Target, the OCT domain of the GTPase Obg from Lactococcus lactis subsp. lactis: GFEEEEKPFKVSRDDDGGWRLSGDKIERLFIMTNFDHDESVMKFARQMRAMGVDETLRSMGAKDGDYVRIQKFEFEFVD

Starting design, a 73-residue minibinder: MLEELAEAFDSADADEAERIAREIVRELRREGYSADRVRVLALVLSIYVTLKRQGRSTGHRFSLILRLLPPDQ

Predicted starting complex, target first:
Amino acid sequence: GFEEEEKPFKVSRDDDGGWRLSGDKIERLFIMTNFDHDESVMKFARQMRAMGVDETLRSMGAKDGDYVRIQKFEFEFVD
Amino acid sequence: MLEELAEAFDSADADEAERIAREIVRELRREGYSADRVRVLALVLSIYVTLKRQGRSTGHRFSLILRLLPPDQ
């Protein structure tokens, strides 16, 4: 049945067809990441993957080359 | 060959870096990196392209990360 399970993020579509990640947990991780520090960027990438971002986007129909956004960041989905 | 691509990526502007990033992903697969590592590194590359478009990236950053993650053996 359904449950109270809270996903660490939500996926939606922007008006131009890009994918958007939102939600308190993933946005806090984004805000806390020091993108001027290479090890922090690597950690953020591993955290996004561990949260299942890649797999969720793929299950919703994301294709190689689609744009994915979180706040003001935009990056490319790689399948 | 991979190190040369990584150094080129670090030196490129955002548009060229995006093209080089696709070459890096292909080369990572050819070199035997696991699918998990390829996906993590591809995400890092995409983040760095975004930083370059925002004027926040400096050169040689991806090449340093790559030196710490050799192919699985």

The target site has a hydrophobic centre, including F35, V41, M42, A45, M48, F73 and F75, bordered by charged residues such as D38, R49, D54 and E76. The binder lays helix 3 across it, flanked by helices 2 and 4. All structures and binding outcomes here are computed, not measured. Each candidate makes substitutions in the current lead, initially the starting binder.

## Candidate 1

Is it true that R22Y + D36Y + Y48K + Q54I leaves binding unaffected?

Prediction: No, binding drops sharply. The substitutions remove side chains that form salt bridges with target E76 and R49 and a hydrogen bond with target D38. No reliable pose emerges, so the cause stays uncertain.

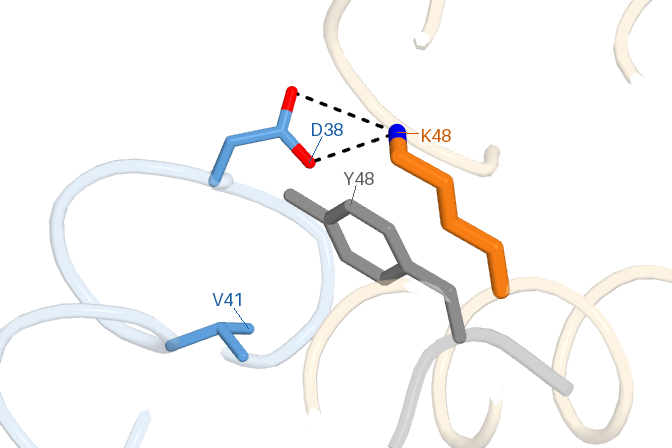
Y48K near target D38 and V41, with the old side chain gray, the new one orange and target residues blue. In every panel, a dashed line is a polar contact in that particular model; the text follows the consensus of the predictions, so the two can differ.

## Candidate 2

Is Y48W + R56L + R61N + I65R better, worse or the same as the current lead?

Prediction: Worse. Binder R65 gains salt bridges to target D38 and E39, but position 61 loses its bridge to D38, and position 48 its hydrogen bond. Those losses may outweigh the new pairs.

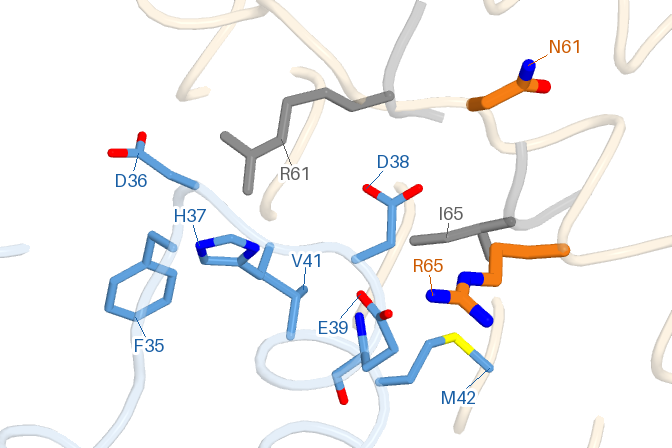
R61N and I65R near target F35, D38, E39 and M42.

## Candidate 3

Does E18R + Y48M + T58S + L69I gain or lose affinity?

Prediction: It gains affinity and becomes the current lead. Binder position 18, on helix 2, trades repulsion from target E76 for a salt bridge, a plausible but unisolated cause. Binder M48 only grazes target D38, I69 keeps the contact with target M42, and binder S58 makes no lasting contact.

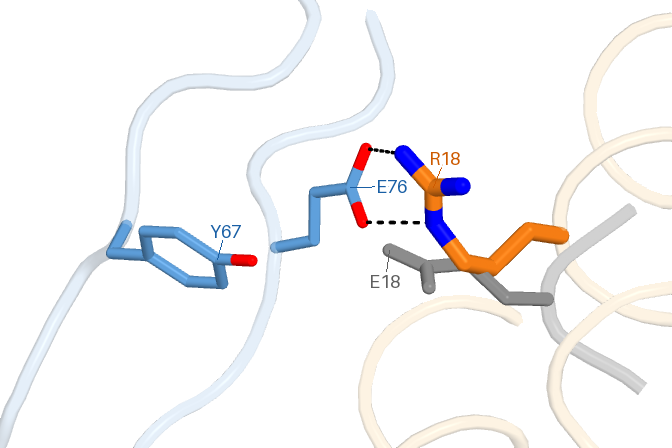
E18R near target Y67 and E76.

## Candidate 4

Does L28M + L43E + V49T + R61K bind more tightly than the current lead?

Prediction: No, far less tightly. Binder L43, on helix 3, rests against target A45 and M48. Glutamate gives up that packing and brings negative charge near target D54, probably a double penalty. The other substituted positions show no change in contacts.

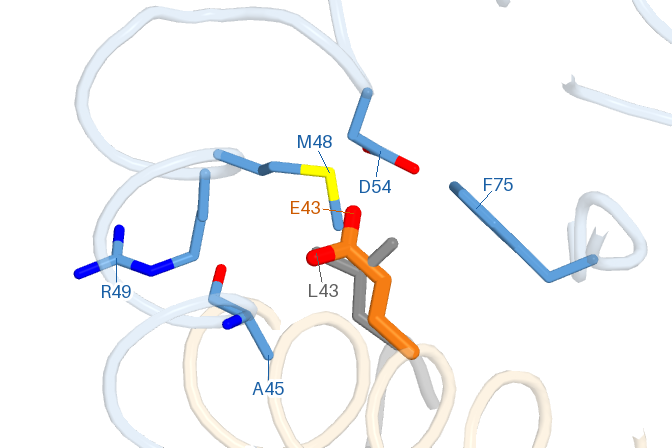
L43E near target A45, M48 and D54.

## Candidate 5

R18E + L64Q: gain, loss or wash?

Prediction: Loss. Binder E18 again faces the like charge of target E76, and binder R22 loses its bridge there too. Since the new Q64 only brushes target D38, the charge reversal is the likelier cause.

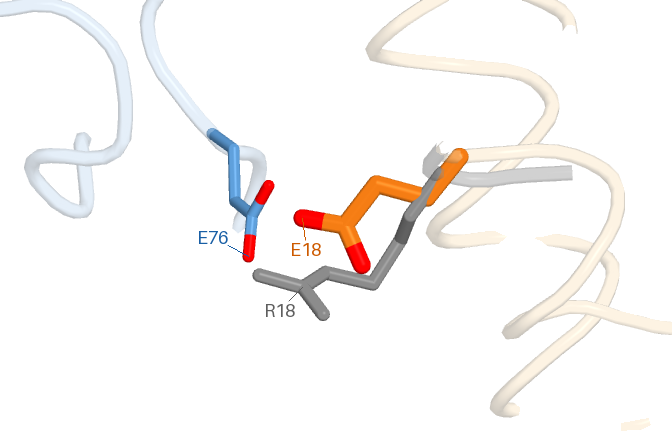
R18E near target E76.

## Candidate 6

Is it true that L43Y leaves binding unaffected?

Prediction: No, binding rises, and this becomes the current lead. Tyrosine keeps leucine's contacts with target A45 and M48, extends to R49, D54 and F75, and hydrogen-bonds to D54's side chain and backbone. A large ring with a polar tip seems well suited to this hydrophobic patch with charged edges.

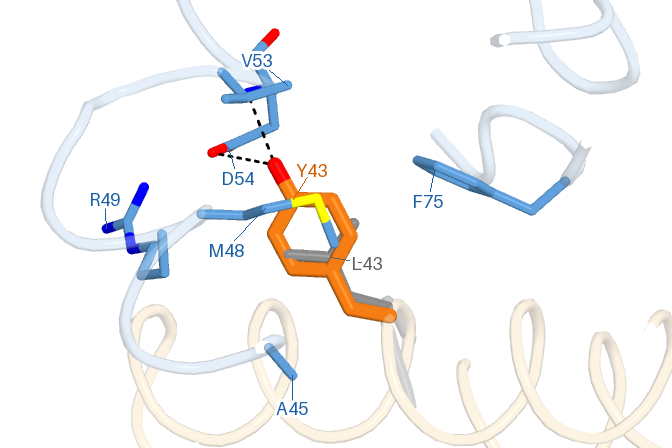
L43Y near target A45, M48, R49, D54 and F75.

## Candidate 7

Is R18E + Y43G better, worse or the same as the current lead?

Prediction: Far worse. The binder cannot be placed with confidence. Removing the ring at position 43 and reversing the charge facing target E76 probably both contribute.

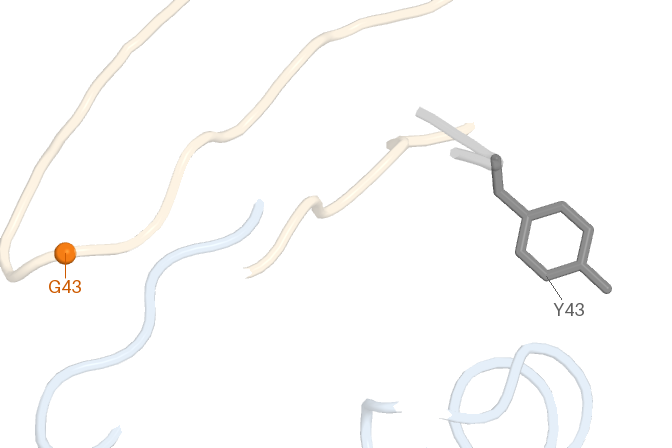
Y43G, with the old binder laid onto the new pose.

## Candidate 8

Does R19A + Y43G + V44F + I65R gain or lose affinity?

Prediction: It loses a great deal. Binder G43 barely reaches target A45. Binder F44 adds contact with target D38, and R65 bridges to target D38 and E39, but these apparently cannot replace the tyrosine's broad packing. Glycine may also loosen the helix.

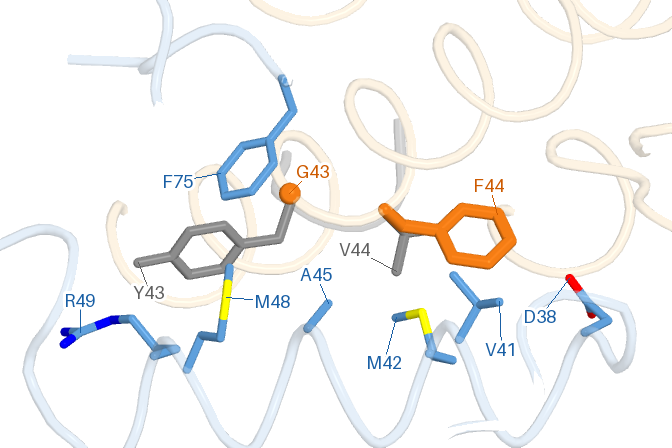
Y43G and V44F near target V41, M42, A45 and M48.

## Candidate 9

Does D36R + S46A + H60D + L66P bind more tightly than the current lead?

Prediction: No, about as tightly, so the lead stays. The binder gives up a salt bridge to target R49 and hydrogen bonds to target E76 and D38. It gains a few contacts elsewhere, but these do not clearly explain the tolerance.

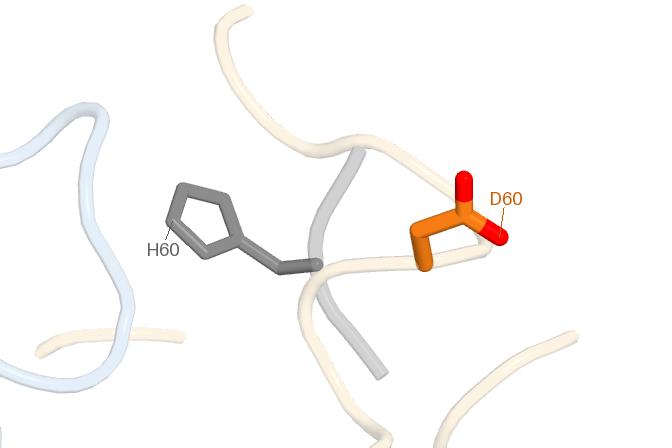
H60D, with the old binder laid onto the new pose.

## Candidate 10

V49T + L68D: gain, loss or wash?

Prediction: Gain, and both substitutions are carried forward. Neither position, on helices 3 and 4 respectively, touches the target steadily before or after. Binder V40 newly meets target M42, but the contacts leave the improvement largely unexplained.

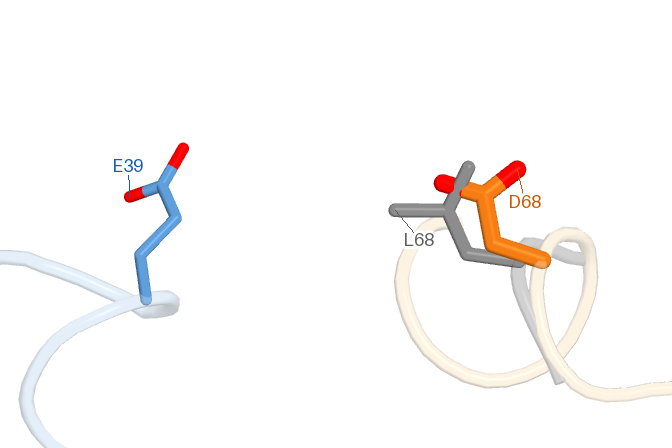
L68D near target E39.

## Candidate 11

Is it true that R22Y + R61K leaves binding unaffected?

Prediction: No, binding drops. Binder R22 pairs with target D64 and E76, whereas tyrosine lies against target D64 and V78 and hydrogen-bonds to the G65 backbone. Binder K61 preserves the backbone bond to target D38, so the lost salt bridges are the likelier cause.

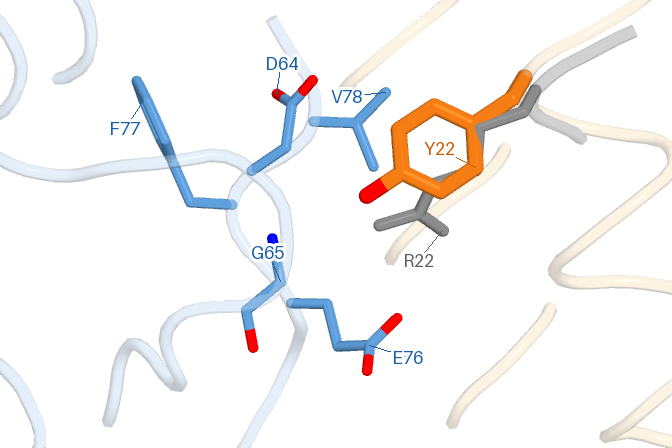
R22Y near target D64, G65, E76 and V78.

## Candidate 12

Is A42I better, worse or the same as the current lead?

Prediction: About the same, and it is not kept. Both side chains touch target V78 from helix 3, so the extra bulk appears to add little.

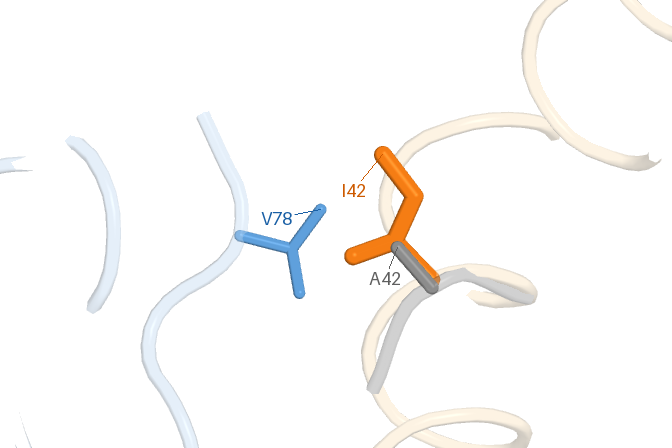
A42I near target V78.

## Candidate 13

Does R39D + A42I + S46L + R56H gain or lose affinity?

Prediction: It loses affinity. Binder D39 forms a salt bridge with target R49, but sits near the acidic target D54 and loses arginine's hydrogen bond to the V78 backbone. Binder L46 trades a hydrogen bond for packing. Either exchange could contribute.

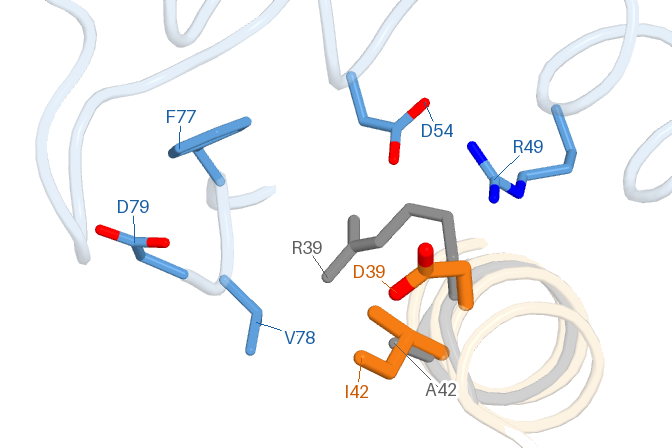
R39D and A42I near target R49, D54 and V78.

## Candidate 14

Does R18N + I47L bind more tightly than the current lead?

Prediction: No, about as tightly, and the lead stands. Binder N18 replaces the salt bridge to target E76 with a hydrogen bond, while L47 retains contact with target F35, V41 and F73 and adds F75. Both seem to preserve the original roles.

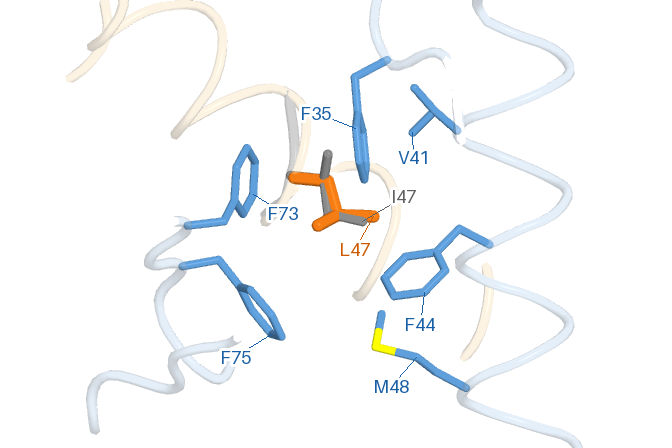
I47L near target F35, V41, F73 and F75.

## Candidate 15

Y43F + M48Y: gain, loss or wash?

Prediction: Wash, so neither is kept. Binder F43 packs broadly without hydrogen-bonding to target D54, and binder Y48 regains its bond to target D38. The ring may matter more than the hydroxyl at position 43, or the substitutions may offset each other.

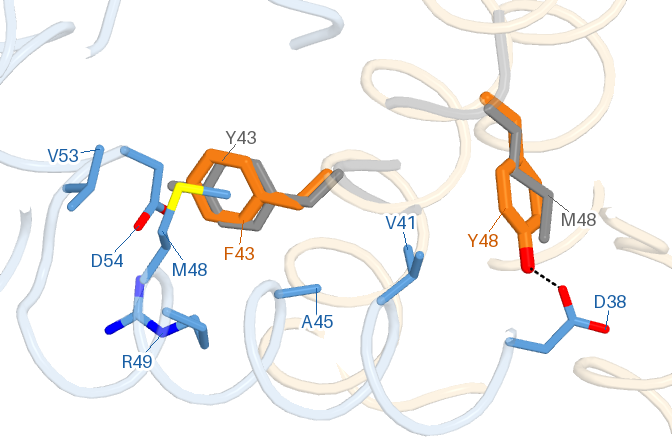
Y43F and M48Y near target D38, V41, M48 and D54.

## Candidate 16

Is it true that T50F leaves binding unaffected?

Prediction: No, binding drops. Binder T50, on helix 3, touches target F73 and hydrogen-bonds to the E74 backbone. Phenylalanine touches both but cannot supply that bond, and binder L51 loses contact with F73. A small polar side chain seems to suit this strand better.

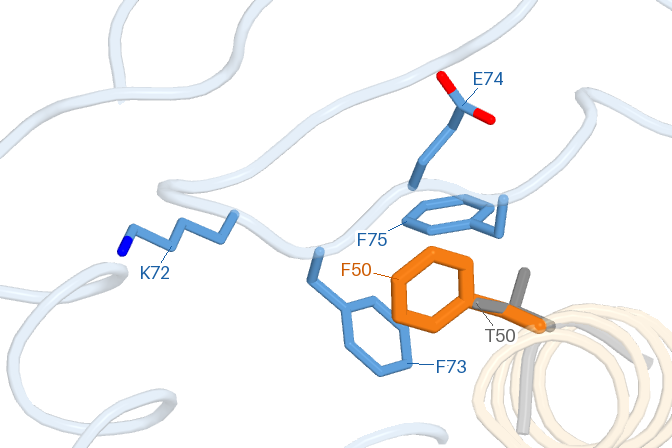
T50F near target F73 and E74.

## Candidate 17

Is R22T + V40Y + L51Y + H60R better, worse or the same as the current lead?

Prediction: Far worse. The substitutions remove binder R22's salt bridges, replace the hydrogen-bonding loop residue H60, and enlarge two side chains that meet the hydrophobic centre. Crowding is plausible, but without a trustworthy pose no cause can be singled out.

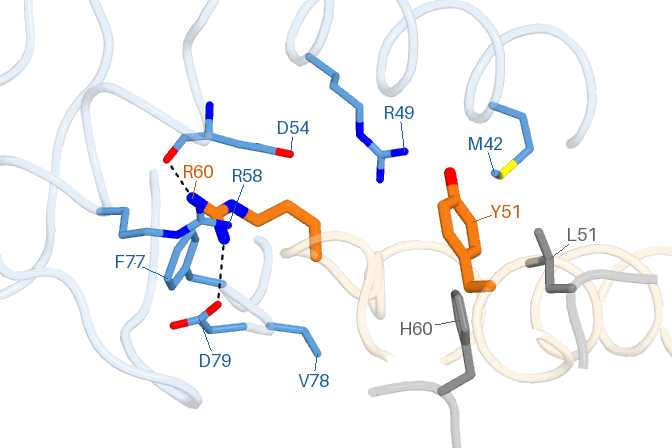
H60R and L51Y, with the old binder laid onto the new pose and target M42, R49, D54 and F77 among the residues drawn.

## What the target wants

The best design is candidate 10: MLEELAEAFDSADADEARRIAREIVRELRREGYSADRVRVLAYVLSIMTTLKRQGRSSGHRFSLILRDIPPDQ

It carries E18R + L43Y + Y48M + V49T + T58S + L68D + L69I and is predicted to bind far better than the starting design.

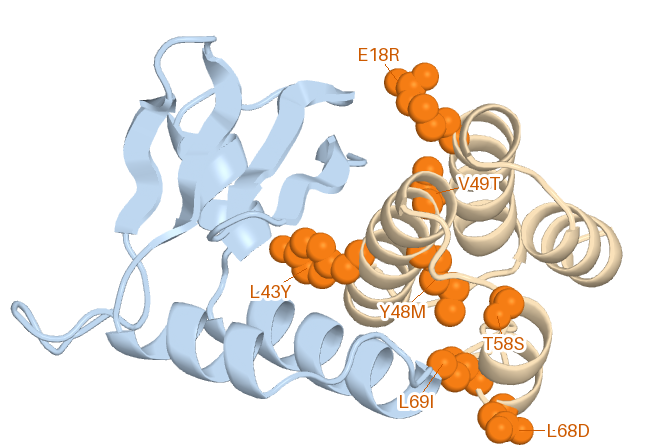
The final complex, with the target pale blue, the binder pale orange and side chains that differ from the start as orange spheres.

The predictions favor a hydrophobic face on binder helix 3, built from V40, V44, I47 and L51 around an aromatic residue at 43. L43Y is the only gain traced to a single substitution, while every candidate with glycine or glutamate there fares far worse. At binder position 50, they favor threonine, which can bond to the target backbone, over bulky phenylalanine.

Around that face, they favor binder R22 toward target D64 and E76, and arginine or possibly asparagine at binder position 18. Acids at binder positions 18 and 39 look best avoided, though that evidence comes from combined substitutions. Binder position 42 accepts alanine or isoleucine, and the polar pair T49 and D68 is favored without steady target contact. New salt bridges alone are a poor guide: the modelled target rewards designs that keep the central packing and match the charges around it.